# Substitutions in a minibinder against a P-II family protein

The starting design was a 70-residue minibinder whose first two helices were separated in sequence by a strand and its flanking loops. It could not be placed with confidence on its target, a nitrogen regulatory protein of the P-II family from Sedimentibacter.

Target sequence: MNNISLPKNIKLFITIVNRGNGEKITEMLRENEIMFNIIALGKGTAKSEILNYLGLGQTDKDIILSVVSEEKVPIIINNLREQFNLKEPGNGIAFSIPISSVDSAVALELISSIINNDKE

Starting design: SSESAERVAAEAISVLALAFGNGIDEVDILVADDPEVEREIREAARRLERENRTPITLTINGRRFDLSKQ

Modelled complex:
């Protein structure tokens, strides 16, 4: 009960798609009750910090960072495969990692960044 | 095309290297349904696991891989 509550069934979901598709992905996420989404568009500062941490620092892509409950991950993956054609080469990739596996300080910073960008 | 597959694989491999280097123990990857992409990711993951000696649960497109066996 010290600082972070309930990270073990929460995933950091990272979706990387061709530019211009990020808003459509975010709309699909909101339709599935995933409300904490950040789009890193173009070459802004938020994009470069997170992209560099992930090793993706030079891309013409939309990057969507989402905090997602574990049970919703299969639904989102299916929608990305079928509605956004991620099963075909060249349309994007996605990752799901447990937020509890990320260092606590890094996880808090990422969550805080997501929350602050969402209020903009 | 093999150029698109190479780019997709390289992006996924970069994420895997980061995961192994930071002690992340589970990665679930969604990529194109392309056997060459999947093979390249699996081969890189096995190398990274041996180098880091850190067990990781890897799933690619809903299929789980046991990196410790081969």
């Amino acid at each position: 009960m010290n600082n972070i509550s309930l990270p073990k069934n929460i995933k950091l979901f990272i979706t990387i798609v061709n530019r211009g598709n990020g808003e459509k992905i975010t709309e699909m996420l909101r339709e599935n009750e995933i409300m904490f989404n950040i789009i890193a568009l173009g070459k802004g500062t938020a994009k470069s910090e997170i992209l560099n941490y992930l090793g993706l620092g030079q891309t013409d892509k939309d990057i969507i960072l989402s905090v997602v409950s574990e049970e919703k991950v299969p639904i989102i993956i299916n929608n990305l495969r079928e509605q956004f054609n991620l099963k075909e080469p060249g349309n994007g990739i996605a990752f799901s990692i447990p937020i509890s596996s990320v260092d606590s300080a890094v996880a808090l910073e990422l969550i805080s960044s997501i929350i602050n960008n969402d209020k903009e | 095309s093999s150029e698109s597959a190479e780019r997709v694989a390289a992006e996924a491999i970069s994420v895997l290297a980061l995961a192994f280097g930071n002690g992340i123990d589970e990665v679930d990857i969604l990529v194109a349904d392309d056997p060459e992409v999947e093979r390249e990711i699996r081969e890189a993951a096995r190398r990274l696991e041996r180098e880091n000696r850190t067990p990781i649960t890897l799933t690619i497109n809903g299929r789980r891989f046991d990196l410790s066996k081969q």

All structures and binding effects described here were computed, and only experiments could confirm them. Each round modified the best design so far and was compared with it. Residues belong to the binder unless identified as the target's.

## 1. V15->L and D34->M

V15->L enlarged a hydrophobic side chain in the first helix, and D34->M removed a charge from a loop. Neither original residue had assignable contacts. The pair was predicted to be a wash. The variant had no settled position on the target either, and the starting design was retained.

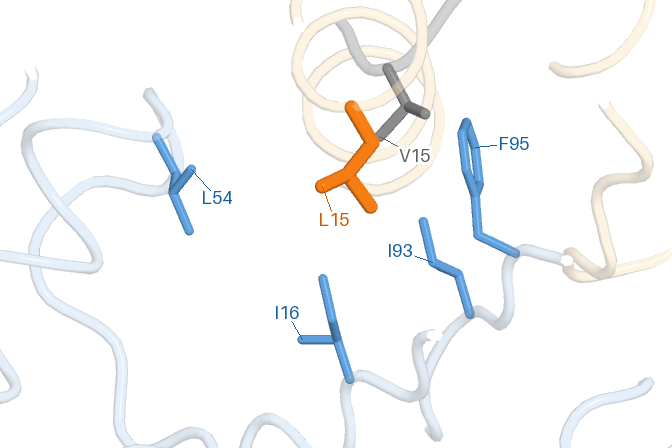
V15->L is shown with the old side chain in gray, the new one in orange, and target I16, L54, I93 and F95 in blue. Each close-up shows one of several predicted models, with close polar atoms joined by dashes; the description keeps to bonds found in a majority of the models.

## 2. E11->I, E26->D and L30->D

E11->I made the first helix more hydrophobic, while E26->D and L30->D put short acidic side chains on the strand, all at sites without known partners. With these substitutions, the computed verdict for binding was impairment. Placement remained uncertain, so contacts could not explain the decline.

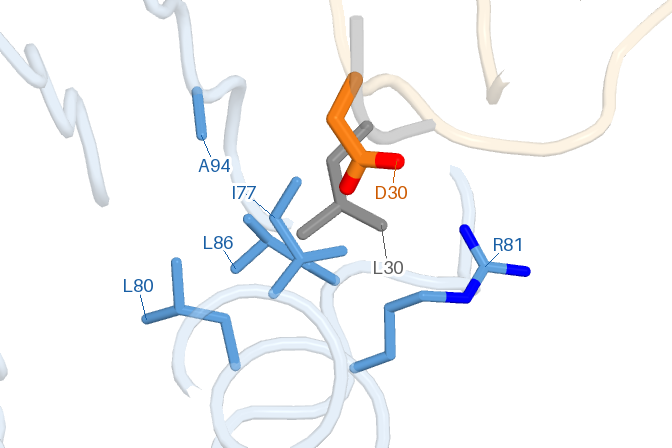
L30->D is shown with target I77, L80, R81, L86 and A94.

## 3. S4->T, A32->E and R42->L

S4->T added a methyl group in the first helix, A32->E added a loop charge, and R42->L removed a charge from the second helix. None of the old residues had defined contacts. The predicted binding outlook was neutral. No reliable interface emerged, and the substitutions were dropped.

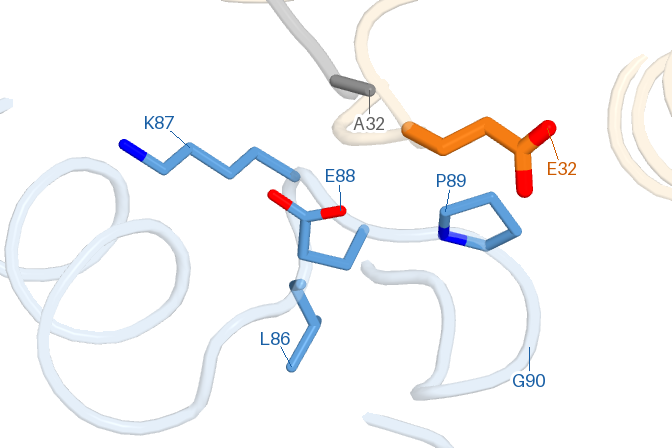
A32->E is shown with the target loop from L86 to G90.

## 4. E11->I, D25->S and D33->W

E11->I in the first helix and D25->S and D33->W in the loops each replaced an acidic residue with no established partner. Modelled against the target, the variant was a regression from the starting design. It still lacked a dependable orientation, leaving the cause unclear.

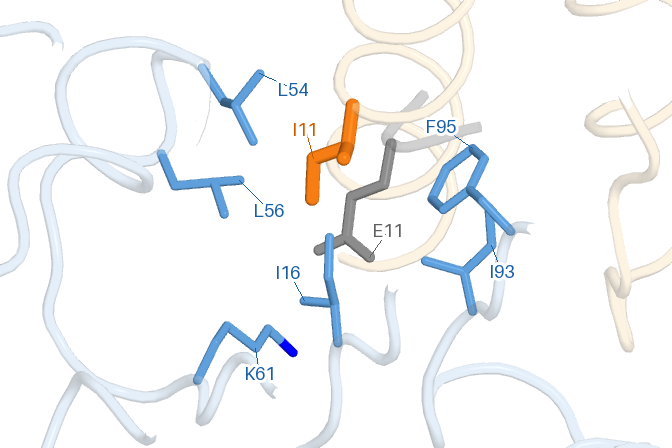
E11->I is shown with target residues including K61, I93 and F95.

## 5. A12->V and D33->L

A12->V in the first helix and D33->L in a loop added hydrophobic bulk at positions whose contacts were unresolved. The result was predicted to be a poorer binder than the starting design. The added nonpolar surface produced no well-defined interface to interpret.

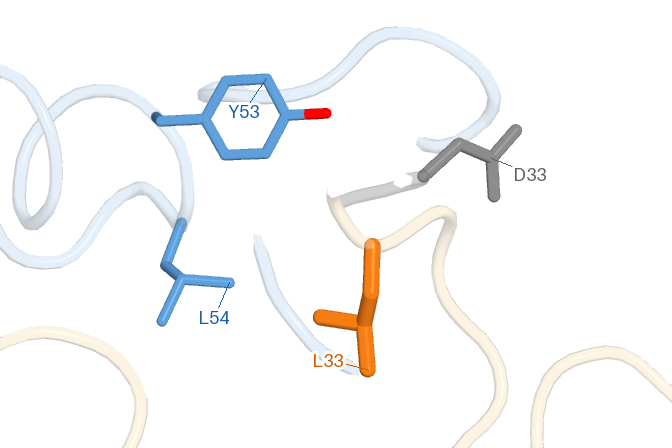
D33->L is shown with target Y53 and L54, with the old binder laid onto the new pose.

## 6. G23->Q and I29->Y

G23->Q gave a flexible loop position a side chain, and I29->Y put an aromatic ring on the strand. What the old residues touched was unknown. The pair was computed to be a setback. The binder again could not be located reliably, and neither substitution could be singled out.

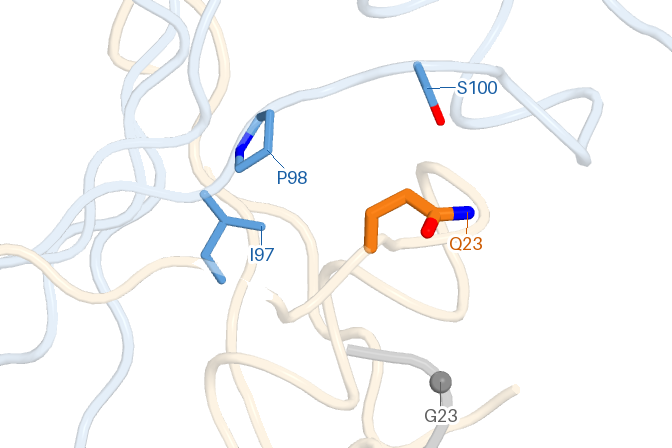
G23->Q is shown with target I97, P98 and S100, with the old binder laid onto the new pose.

## 7. E11->L

E11->L exchanged a charged residue of the first helix, still without assigned contacts, for a hydrophobic one. The predicted verdict for binding was no appreciable change. The complex remained ill defined, and the starting design was still the best design so far.

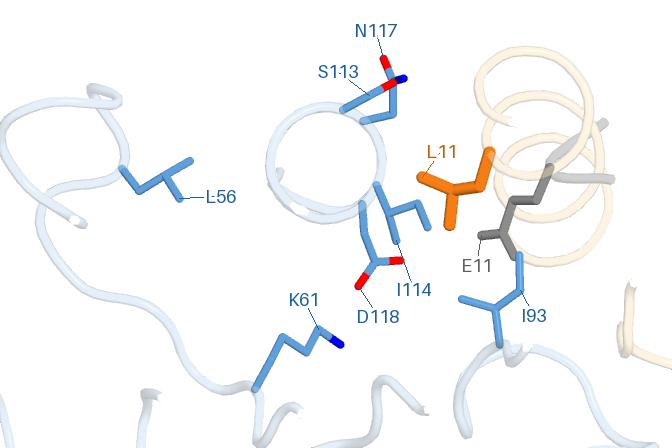
E11->L is shown with target residues including L56, K61 and I93.

## 8. L30->F

L30->F replaced a strand leucine, which had no identifiable partners, with a larger aromatic residue. The predicted binding outlook was strongly positive, and the variant became the best design so far.

The binder now adopted a defined position. F30 nestled against target F13, V73, I77 and A94, and its backbone hydrogen-bonded to that of target A94. The broad, rigid ring probably filled this hydrophobic patch between the target's helix and sheet better than leucine, holding the binder strand where it could pair with a target strand.

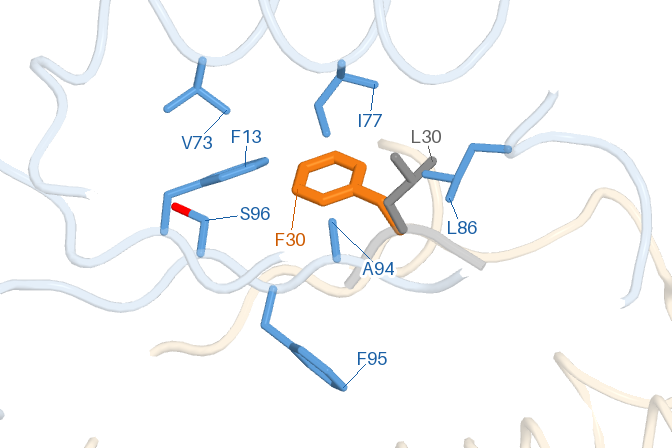
L30->F is shown with target residues including F13, V73, I77 and A94.

## 9. V8->T and V37->I

V8->T introduced a hydroxyl in the first helix, where valine had rested on target I93. V37->I lengthened a second-helix residue that made no consistent contact. In the model, the pair was a large improvement on the best design so far, and both substitutions were carried forward.

T8 hydrogen-bonded to the backbone of target G90, and I37 reached target P89. Elsewhere, S4 met target P89, F30 met target F95, and A32 met target K87. E26 lost its salt bridge to target K11, and V27 lost contact with target I97. A closer fit around the target's K87 to G90 loop plausibly outweighed those losses, although the two substitutions were not tested separately.

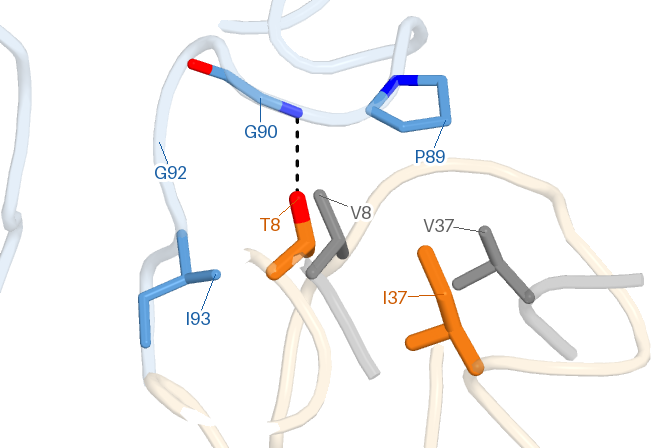
V8->T and V37->I are shown with target P89, G90, G92 and I93.

## 10. S4->A

S4->A removed the hydroxyl from a first-helix residue lying against target P89. Predicted binding was on par with the best design so far, and serine was kept. A4 made the same contact, suggesting that the hydroxyl contributed little.

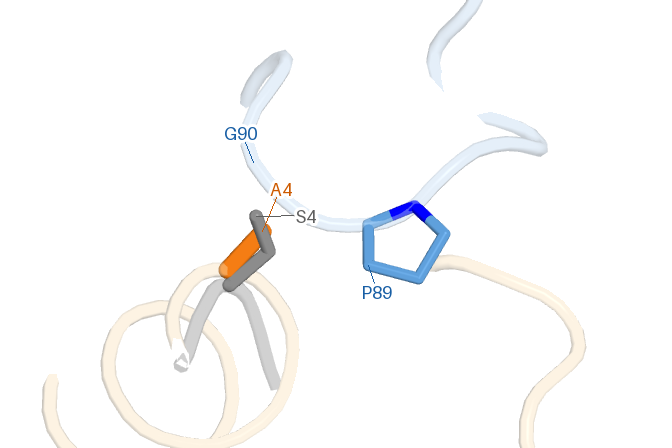
S4->A is shown with target P89 and G90.

## 11. F30->E

F30->E put a charge in place of the strand's ring, which had contacted target F13, V73, I77, A94 and F95. The substitution was a predicted setback. E30 kept the backbone hydrogen bond to target A94 and formed a salt bridge with target R81, but its packing was reduced to target I77. The charge pair apparently did not compensate for uncovering the hydrophobic patch.

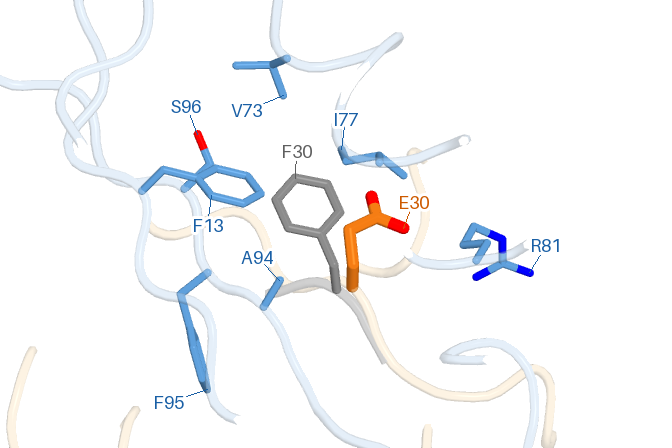
F30->E is shown with target residues including F13, V73, I77 and R81.

## 12. I29->W

I29->W placed the largest side chain at a strand position that had only grazed target A94 and F95. The computed verdict for binding was severe impairment. The binder could no longer be positioned with confidence. The indole may have been too bulky to sit comfortably beside the paired strands.

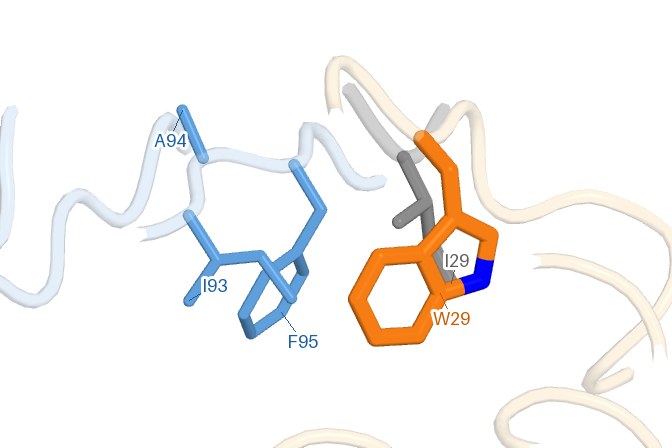
I29->W is shown with target I93, A94 and F95.

## 13. E26->H and I29->W

E26->H changed a strand residue resting on target P98, and I29->W again replaced the isoleucine skimming target A94 and F95. The predicted binding outlook was strongly negative. H26 still touched target P98 and W29 lay against target F95, so the contacts did not explain the loss. Given the previous round, tryptophan was the likelier cause.

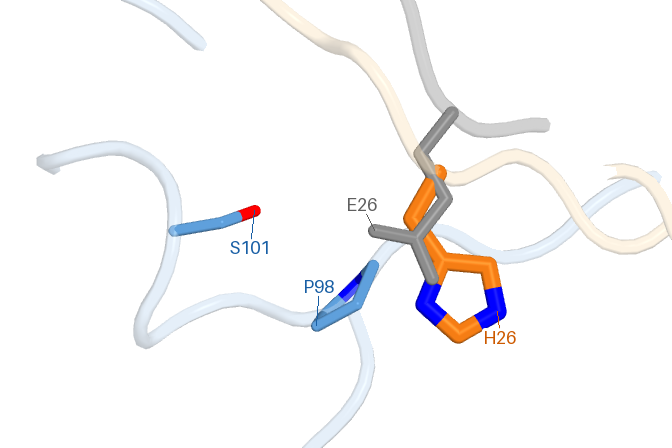
E26->H is shown with target P98 and S101.

## 14. A5->K, I24->K and A32->T

A5->K altered a first-helix residue in light contact with target P89, and I24->K altered a loop residue lying against target I97 and V102. A32->T enlarged a loop residue that fitted against target K87, E88 and P89 and shared a backbone hydrogen bond with target L86. The modelled result was a large regression from the best design so far.

K5 had no stable partner, and K24 only brushed target S101 and D103. T32 stayed against target E88 and P89 but hydrogen-bonded to the backbone of target K87 instead of L86. Although A12 gained contact with target F95, F30 lost it, S4 left target P89, and D33 lost its backbone bond to target K87. Lost hydrophobic contact and disturbed loop pairing may both have contributed.

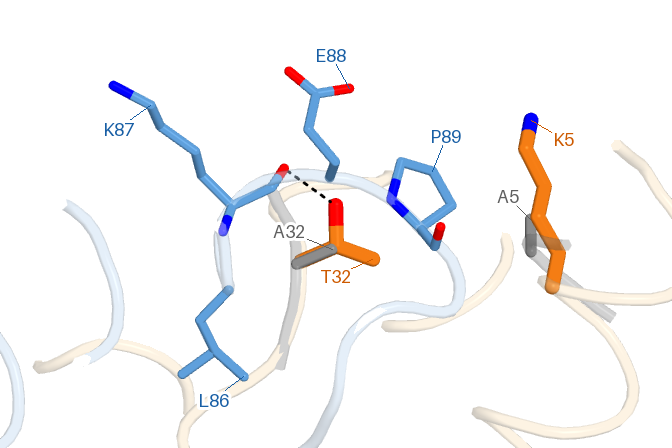
A32->T and A5->K are shown with target L86, K87, E88 and P89.

## 15. N22->D and I37->N

N22->D added a charge at the end of the first helix, where asparagine had lightly touched target V106. I37->N made the second-helix residue on target P89 polar. The variant was predicted to be a far poorer binder than the best design so far.

Neither new residue held a contact, and the binder shifted. S4, T8 and V15 lost their interactions with target P89, G90 and F95, respectively. Instead, E6 hydrogen-bonded to the backbone of target G90, while A9 and F20 met target I93 and V102. Losing nonpolar support for the target proline could account for the shift, though N22->D may also have mattered.

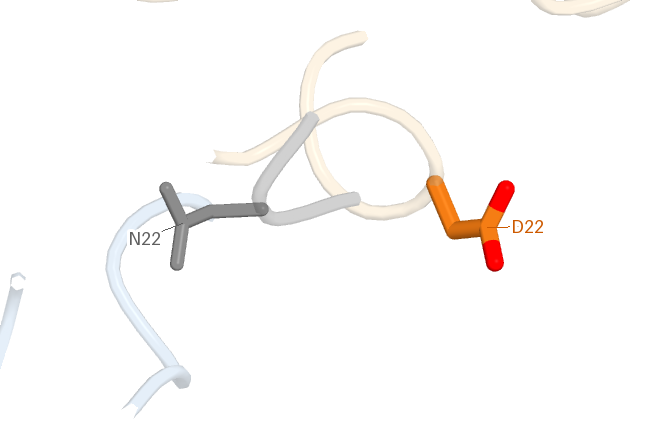
N22->D is shown with the old binder laid onto the new pose and no target residue close enough to be drawn.

## 16. A19->I, D28->S and I29->F

A19->I enlarged a first-helix residue with no persistent contact. On the strand, D28->S replaced a residue hydrogen-bonded to target S96 through both backbone and side chain, and I29->F replaced the isoleucine grazing target A94 and F95. The combination was a predicted improvement and was carried forward.

F29 settled against target F95, and I19 lightly touched target F95 and I97. S28 kept only the backbone bond to target S96. V27 regained target I97, while A32 lost its packing against target K87. Fuller coverage of the target's hydrophobic strand was a plausible explanation, with phenylalanine perhaps fitting where tryptophan had been too large, but no single substitution could be credited.

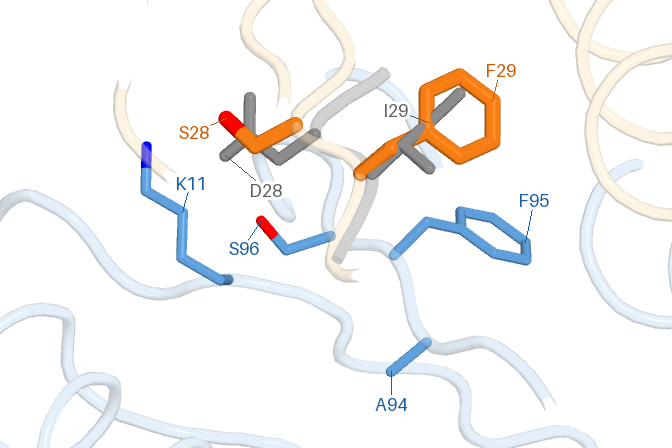
D28->S and I29->F are shown with target K11, A94, F95 and S96.

## 17. E11->D, E26->Q and V27->Q

E11->D shortened the first-helix residue that formed a salt bridge with target K61. On the strand, E26->Q neutralized the residue on target P98, and V27->Q replaced the valine against target F95 and I97. With these introduced, the predicted verdict for binding was severe impairment, and they were discarded. The binder lost its defined placement. A polar amide on a hydrophobic surface and a shorter reach toward the target lysine were both possible causes.

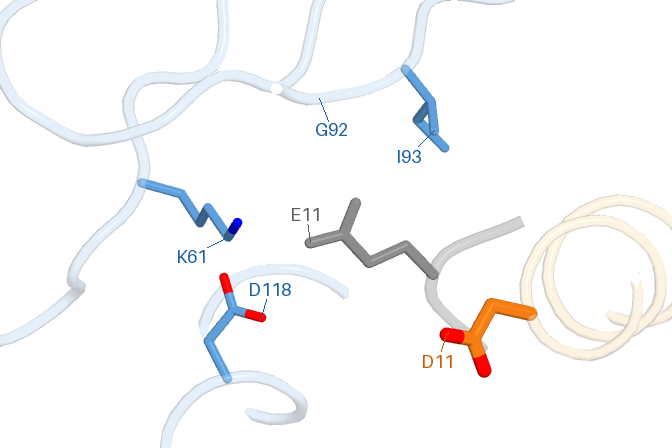
E11->D is shown with target K61, G92, I93 and D118, with the variant laid onto the earlier design's pose.

## The final design and what the target favored

The best design overall came from round 16 and carried V8->T, A19->I, D28->S, I29->F, L30->F and V37->I. It had a confidently modelled interface and was predicted to bind far better than the starting design.

Final design: SSESAERTAAEAISVLALIFGNGIDEVSFFVADDPEIEREIREAARRLERENRTPITLTINGRRFDLSKQ

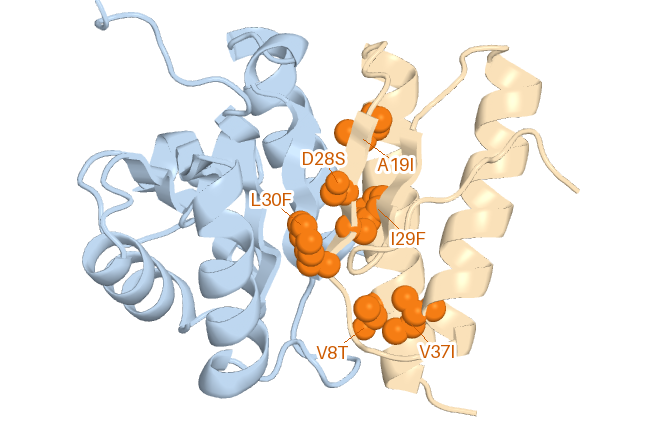
The final complex is shown with the target in pale blue, the binder in pale orange, and side chains that differ from the start as orange spheres.

The predictions favored a binder strand that paired with target S96 and A94 through the backbone at positions 28 and 30. The clearest preference was for phenylalanine at 30, covering target F13, V73, I77, A94 and F95. Nonpolar residues at 15, 24, 27 and 29 covered target F95 and I97, and E26 rested on target P98.

Around target P89 and G90, the favored arrangement had small residues at 4, 5 and 32, a hydrogen-bonding threonine at 8 and a hydrophobic isoleucine at 37, although most of this evidence came from combined substitutions. The backbone at 32 and 33 bonded to target L86 and K87, while acidic E11 and D33 formed salt bridges with target K61 and R81.

The predictions disfavored an acidic residue at 30, tryptophan at 29, and combinations that put polar or charged side chains at 24, 27 or 37.